# Side-chain chemistry of a nanobody against a MoaD/ThiS family protein

A site that mixes exposed leucines with acidic side chains poses a double problem: a binder must cover the nonpolar surface without depriving nearby carboxylates of polar partners. The target here, a MoaD/ThiS family protein from Bacillota, presented such a site to a nanobody (VHH). All structures and outcomes were computed rather than measured, with each effect drawn from a comparison of predicted interfaces.

Target sequence: MAKVKFLPPLNQKTTKELFEIEADTLLELCLLLMEKFRLPNTLFFSPCGGLSKDIVILVNRRNAHTLKGLETDLNQDTEVLVMRYFVGG

Starting nanobody: QVQLQQSGGGLVQAGGSLRLSCAASGRTDSISASGWFRQAPGKEREFVGGIYWLVDYITYADSVRGRFTISRDDAKATVYLQMNSLKPEDTAVYYCATTSRNRIRRPYDPDDIWGQGTQVTVSS

Structure prediction before any mutation:
């Protein structure tokens, strides 16, 4: 199970607690989080495919886009931080 | 509740192509993801590729990327595996699977529904 934490302000709509979830890839994790917290798919996914530019996901302290993006593998030792990122444009 | 019927397969020369089908019946609106797996003699079942229906995202194992294509026909609740540029190493029994969860890459999950399997044999 991967360990997941949301950072402010996103954690106000989800949870402030660290939790564990079983997912094999970042894609699967995002789909499970959408279901668990009733989040819109536009939070995680761009219209063109891939991760939304408005979300920052760190997998073991590295930004997912420097890894394999949605194809990034997860395991029981993986720590995932999820936060919103807003940069004008 | 969901039943899977596979078709296609057979014997083909190296470099050839085959198309596998996996038709679902029953409660098909509960399917969240579908996947293709294969098992060669003496080897463990391995993931070939899959589709996540909600976001229409398709992923492939590295060994088949660029040669195999997954597609679907929503009206027939059918998933296809188009296999091009086949190699003798692709020889295996191919299985389709479906799940009501968004986790399809694991080859063994008690909630998964599996097709009966179809033999693909690639001769040199």
């Amino acid at each position: 199970m991967a360990k997941v934490k949301f950072l402010p302000p996103l954690n106000q709509k989800t949870t402030k607690e660290l939790f564990e979830i079983e997912a094999d890839t970042l894609l699967e994790l995002c789909l499970l989080l959408m279901e668990k917290f009733r989040l819109p798919n536009t939070l995680f996914f761009s219209p063109c495919g891939g991760l939304s530019k408005d979300i920052v996901i760190l997998v073991n302290r590295r930004n997912a886009h420097t890894l394999k993006g949605l194809e990034t593998d997860l395991n029981q030792d993986t720590e995932v931080l999820v936060m919103r990122y807003f940069v004008g444009g | 509740q969901v039943q899977l019927q596979q078709s296609g397969g057979g014997l083909v020369q190296a470099g050839g192509s085959l198309r596998l089908s996996c038709a679902a019946s029953g409660r098909t609106d509960s399917i969240s993801a579908s996947g293709w797996f294969r098992q060669a003699p003496g080897k463990e079942r391995e993931f070939v590729g899959g589709i996540y229906w909600l976001v229409d995202y398709i992923t492939y194992a590295d060994s088949v990327r660029g040669r195999f294509t997954i597609s679907r026909d929503d009206a027939k609740a059918t998933v296809y595996l188009q296999m091009n540029s086949l190699k003798p190493e692709d020889t295996a029994v191919y299985y389709c699977a479906t799940t009501s969860r968004n986790r399809i890459r694991r080859p063994y999950d008690p909630d998964d529904i599996w097709g009966q399997g179809t033999q693909v044999t690639v001769s040199s």

Numbering is sequential along each chain, not by an antibody scheme. Initially, the binder's CDR2 residues Y52, V55 and Y57 covered a patch formed by target L27, L31, F45 and L70, while its CDR3 arginines R103, R105 and R106 paired with target carboxylates. Each trial mutated the best nanobody so far, called the template, and was compared with it.

## Trial 1. N102H+D112L

The predicted outcome of N102H+D112L for target engagement was a large improvement, and the variant became the template. In CDR3, N102 had rested against target L31, whereas histidine also reached target L32. Binder position 112 made no lasting contact with either side chain. Broader coverage of the leucines may have helped, but the mutations were not tested separately.

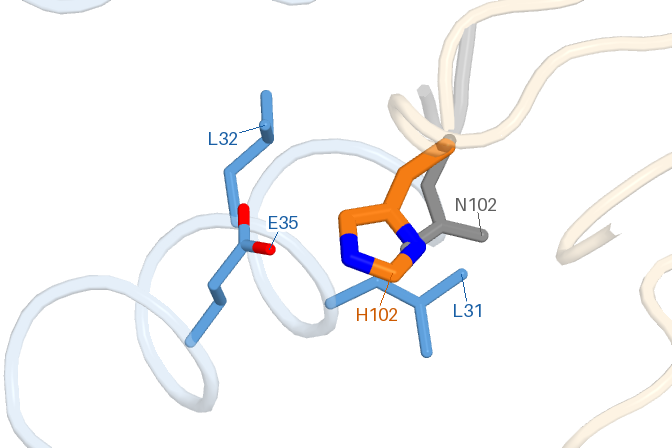
N102H beside target L31, L32 and E35, with the old side chain in gray, the new one in orange and target residues in blue. Dashes in these pictures mark polar contacts in a single prediction; only those that persist from model to model count as bonds in the text.

## Trial 2. Y52N+H102F

The Y52N+H102F variant, built from the template, was predicted to be a much weaker binder and was discarded. Binder Y52 had lain against target L27, E28 and L31 and hydrogen-bonded to E28, while binder H102 covered target L31 and L32. The variant could not be placed reliably. Asparagine was probably too small and polar to replace the tyrosine, although H102F may also have contributed.

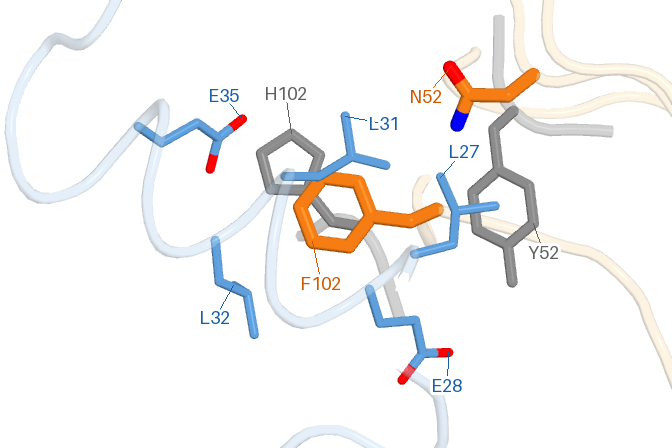
H102F and Y52N with target L27, E28, L31, L32 and E35.

## Trial 3. R103K+I104T+R106E

With R103K+I104T+R106E, the nanobody ended up with far worse predicted binding, and the template was kept. Binder R103 and R106 had formed salt bridges with target E22 and D24, and the backbone of binder I104 had hydrogen-bonded to target E28. No dependable binding geometry emerged. Glutamate beside this acidic loop may have been repelled, and lysine lacks arginine's broad hydrogen-bonding group.

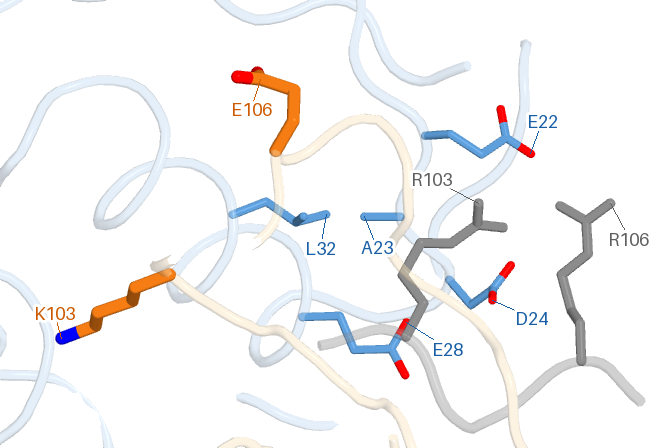
R103K and R106E, overlaid on the template's pose, with target E22, A23, D24, E28 and L32.

## Trial 4. S32K+S34T+T99S

The computed result of S32K+S34T+T99S was an improvement in binding, and all three mutations were carried forward. Neither the CDR1 positions 32 and 34 nor the CDR3 position 99 touched the target consistently, before or after. Elsewhere, binder L54 came against target L31, and binder Y57 lost its packing against target E71 but kept its hydrogen bond. Direct contacts did not explain the gain, which may have reflected a change in how the loops were supported.

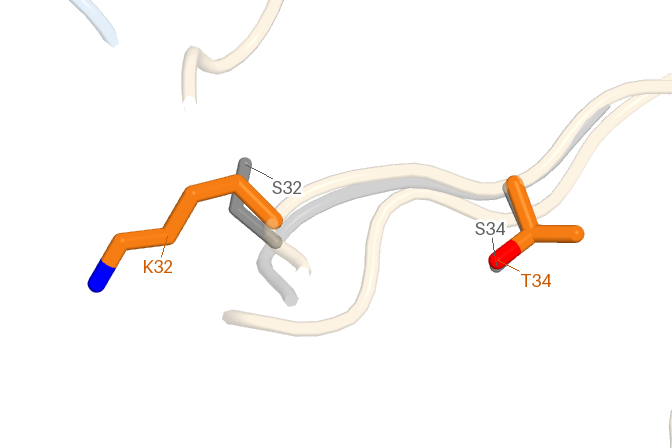
S32K and S34T, with no target residue near enough to be drawn.

## Trial 5. Y52F+R105S+R106Y

Derived from the template, Y52F+R105S+R106Y was modelled as a far weaker binder and was not retained. Binder F52 still covered target L27 and L31 but, lacking the hydroxyl, lost the hydrogen bond to target E28. Also gone were the packing of binder R105 against target D24 and T25 and the salt bridges from binder R106 to target E22 and D24. Binder Y57 no longer bonded to target E71. The decline could not be assigned to any single loss.

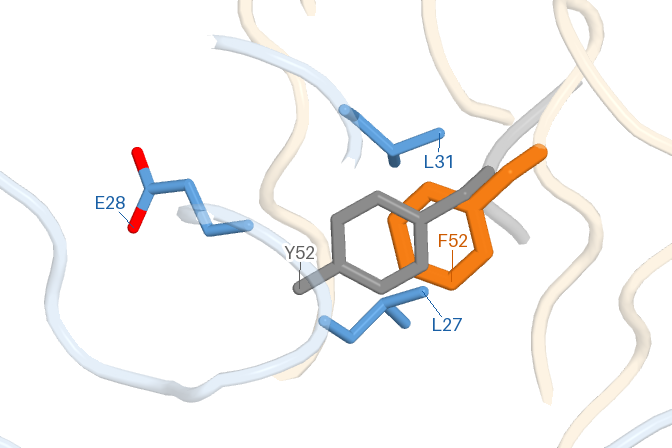
Y52F with target L27, E28 and L31.

## Trial 6. R101K+R106S+D109S

As for R101K+R106S+D109S, the nanobody was predicted to bind better, and it became the template. Binder position 101 had no persistent contact in either form. R106S gave up the salt bridges to target E22 and D24, and both new serines only grazed D24. Those bridges were therefore dispensable in this combination. Removing binder D109 may have eased repulsion from the acidic loop, though no trial isolated that change.

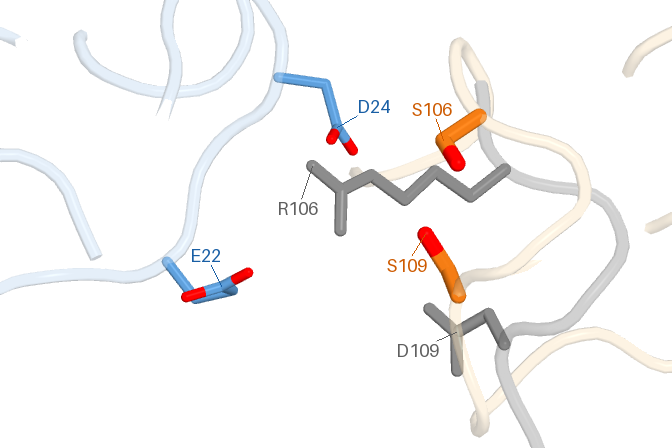
R106S and D109S with target E22 and D24.

## Trial 7. Y52K+V55L+R103S

The predicted effect of Y52K+V55L+R103S on engagement was a large loss, so the template stood. The mutations removed the ring of binder Y52, enlarged binder V55 where it met target L31 and F45, and took away the charge that paired binder R103 with target E22 and D24. The variant's position on the target was uncertain, plausibly because nonpolar and ionic contacts were disturbed together.

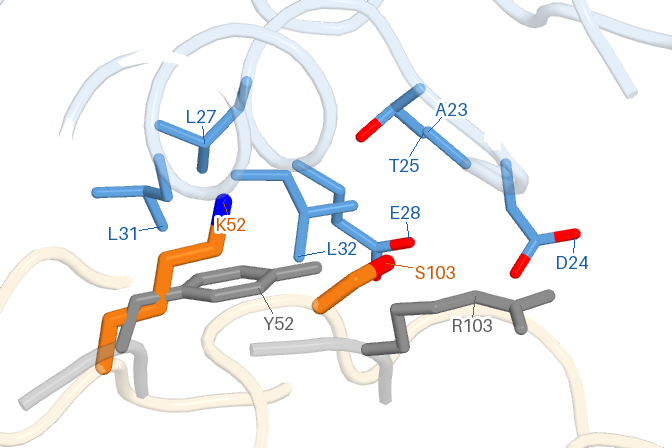
R103S and Y52K, overlaid on the template's pose, with target D24, L27, E28, L31 and L32.

## Trial 8. Y52L+Y57W+S109D

The Y52L+Y57W+S109D variant was computed to bind much more weakly than the template and was set aside. Binder L52 touched target L27 and L31 but could not bond to E28. Binder W57 extended to target F45 and G49, yet lacked the tyrosine's hydrogen bond to target E71, and binder D109 made no stable contact. The nanobody shifted, its K32 and H102 engaging target E35 while its T59 and framework R65 released target E71. The new contacts apparently did not repay those lost.

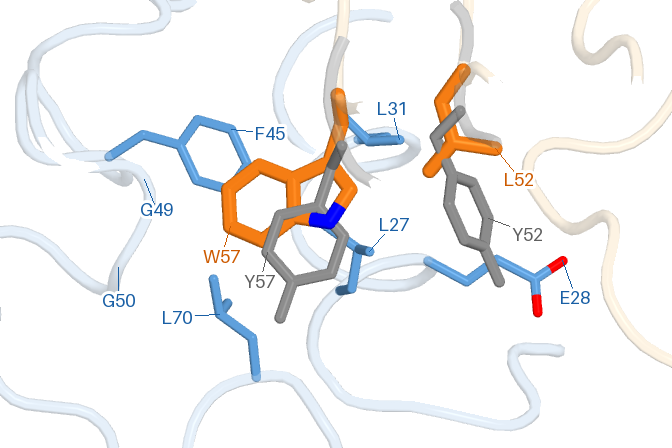
Y57W and Y52L with target L27, E28, L31, F45, G49 and L70.

## Trial 9. K101R+H102Y+L112I

With K101R+H102Y+L112I, predicted binding ended up worse, and the template was unchanged. Binder R101 gained a salt bridge to target E35, and binder Y102 spread over target L31, L32 and E35, where the template's histidine had touched only L31. Binder position 112 remained outside the interface. The added contacts did not account for the decline.

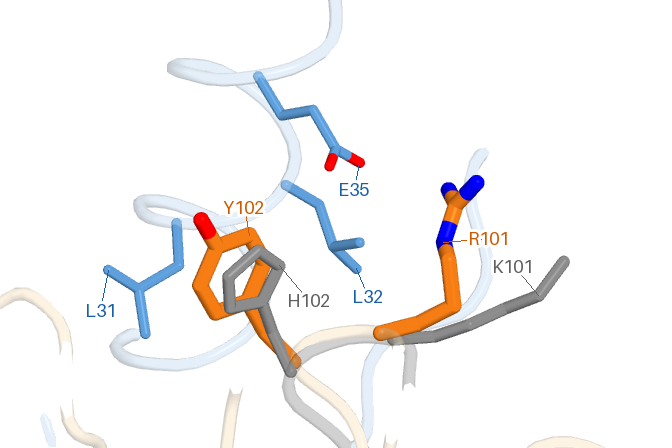
H102Y and K101R with target L31, L32 and E35.

## Trial 10. V55I+K101R+I104L

The modelled outcome of V55I+K101R+I104L was essentially no change in binding, and the mutations were not adopted. Binder I55 met target L31 and F45 as valine had, and binder R101 merely brushed target L32. Binder L104 preserved the hydrogen bond to target E28, as might be expected of a bond made through the backbone. Binder R103 lost its hold on the target E22 backbone and its packing against target E28, without an evident net cost.

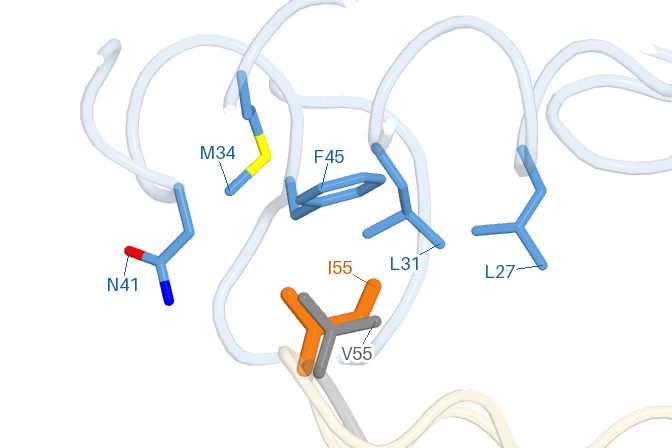
V55I with target L27, L31, M34, N41 and F45.

## Trial 11. Y57E+R105S+S106R

Built from the template, Y57E+R105S+S106R was predicted to be by far the weaker binder and was dropped. Binder E57 kept contact with target L27 but lost L70 and the hydrogen bond to E71, and binder T59 also released E71. Binder S105 exchanged packing against target D24 and T25 for a side-chain bond to E28, while the restored binder R106 paired with target D73. Replacing a ring with a carboxylate near target E71 was a plausible source of the loss.

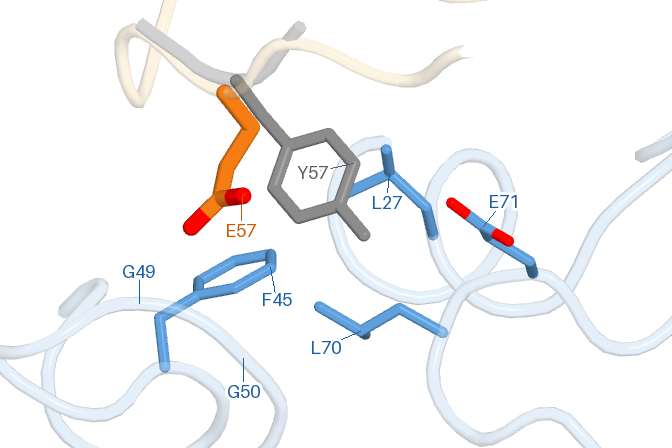
Y57E with target L27, F45, L70 and E71.

## Trial 12. Y52K+L54F

As for Y52K+L54F, the nanobody was computed to bind far worse, and the template was retained. Binder Y52 and L54 had both leaned on target L31, and the variant yielded no trustworthy arrangement. Although lysine could in principle pair with target E28, a flexible cation was probably a poor substitute for a flat ring over the leucines. The bulkier binder F54 may have added to the problem.

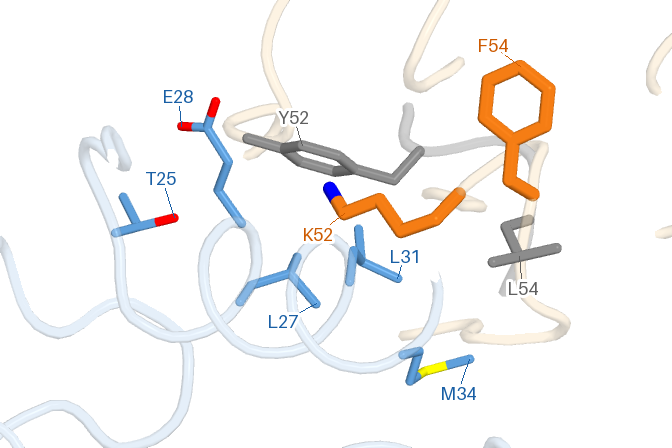
Y52K and L54F with target T25, L27, E28, L31 and M34.

## Trial 13. Y57W+R105N

The predicted consequence of Y57W+R105N was a large loss of binding, and neither mutation was kept. Binder W57 lay against target F45, G49, G50 and L70, giving up L27 and the hydrogen bond to E71. Binder N105 no longer engaged target D24, T25 or E28 as the arginine had. As in trial 8, tryptophan did not reproduce the tyrosine's polar contact, but either mutation could have caused the decline.

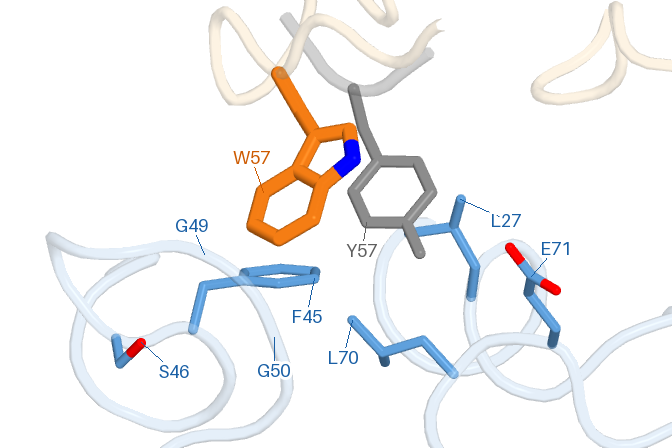
Y57W with target L27, F45, G49, G50, L70 and E71.

## Trial 14. Y52H+T59K

The Y52H+T59K variant was modelled as a much weaker binder than the template and was rejected. Binder H52 stayed on target L27 and L31 but did not bond to E28, perhaps because histidine has a shorter reach than tyrosine. Despite its complementary charge, binder K59 scarcely met target E71, to which threonine had hydrogen-bonded. The salt bridge from binder R65 to that glutamate also disappeared.

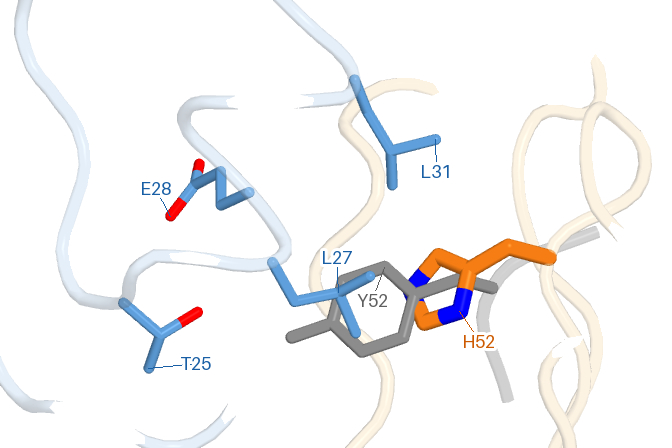
Y52H with target T25, L27, E28 and L31.

## Trial 15. Y52P+V55P+S106A

With Y52P+V55P+S106A, expected binding ended up far poorer, leaving the template in place. The variant had no well-defined placement on the target. The prolines replaced side chains that had covered target L27, E28, L31 and F45, and they may also have distorted the CDR2 backbone. Binder S106 had been only marginally in contact with target D24, making S106A a less likely cause.

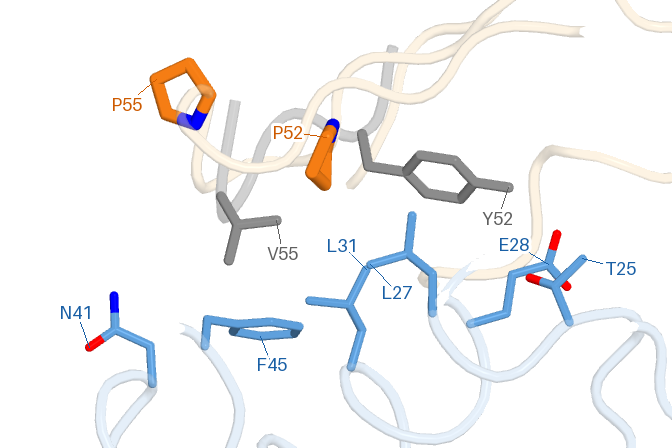
Y52P and V55P with target L27, E28, L31, N41 and F45.

## Trial 16. T59P+S109V

The computed effect of T59P+S109V on engagement was negligible, and the template was kept. Binder P59 replaced the hydrogen bond to target E71 with packing against target L27 and E71, while binder V109, like serine, only skimmed target D24. Binder L54 traded its contact with target L31 for a backbone hydrogen bond to target N41, and binder Y57 left target L27. Gains and losses appeared to balance.

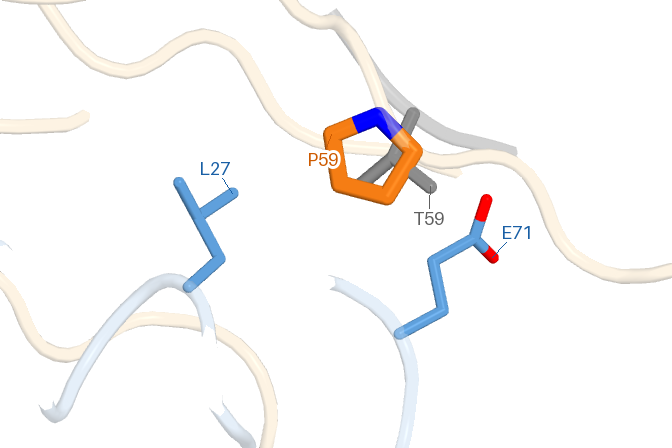
T59P with target L27 and E71.

## Trial 17. H102Y+S106Y

Made from the template, H102Y+S106Y was predicted to be a far weaker binder and was not carried forward. Binder Y102 reached target L32 as well as L31, and binder Y106 rested on target D24 and bonded to D73. However, binder Y57 lost its bond to target E71, and binder R103 lost contact with target E28 and the E22 backbone. The larger rings may have gained local contacts by displacing more useful ones.

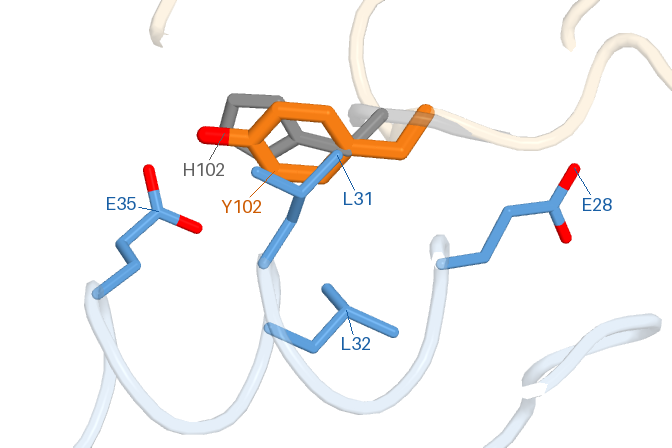
H102Y with target E28, L31, L32 and E35.

## The best design and the preferences of the site

The best design arose in trial 6 and carried S32K+S34T+T99S+R101K+N102H+R106S+D109S+D112L. It was predicted to bind far better than the starting nanobody, and its interface was modelled with confidence.

Final nanobody: QVQLQQSGGGLVQAGGSLRLSCAASGRTDSIKATGWFRQAPGKEREFVGGIYWLVDYITYADSVRGRFTISRDDAKATVYLQMNSLKPEDTAVYYCATSSKHRIRSPYSPDLIWGQGTQVTVSS

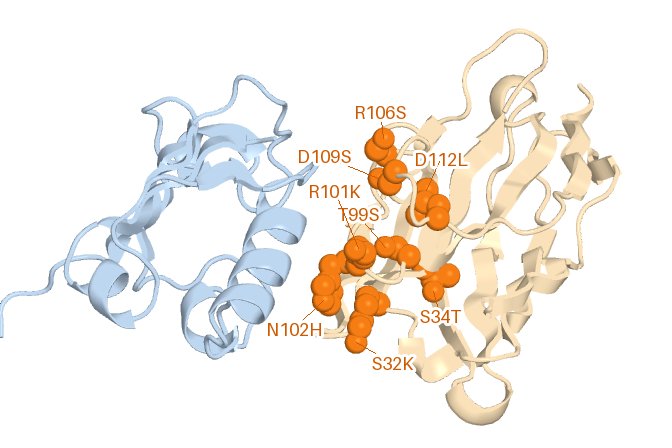
The final complex, with the target in pale blue, the binder in pale orange and side chains that differ from the start as orange spheres.

The predictions favored tyrosine at binder positions 52 and 57, where a ring covered target leucines and a hydroxyl could bond to target E28 or E71, respectively. They also favored arginine at binder position 103, paired with target E22 and D24, and at position 105, lying along target D24 and T25. Every variant that replaced one of these residues fared far worse, although each carried other mutations too.

Around this core, the predictions favored histidine at binder position 102 against target L31. They accepted valine or isoleucine at 55, isoleucine or leucine at 104, and threonine or proline at 59. Small neutral residues suited binder positions 106 and 109 beside the acidic loop.

The predictions disfavored variants with acidic residues near the target's carboxylates, larger rings at binder position 57 or 102, or lysine in place of binder Y52 or T59. Extra contacts and salt bridges were not sufficient in themselves: the favored designs covered the leucine patch while preserving the hydrogen bonds to the glutamates around it.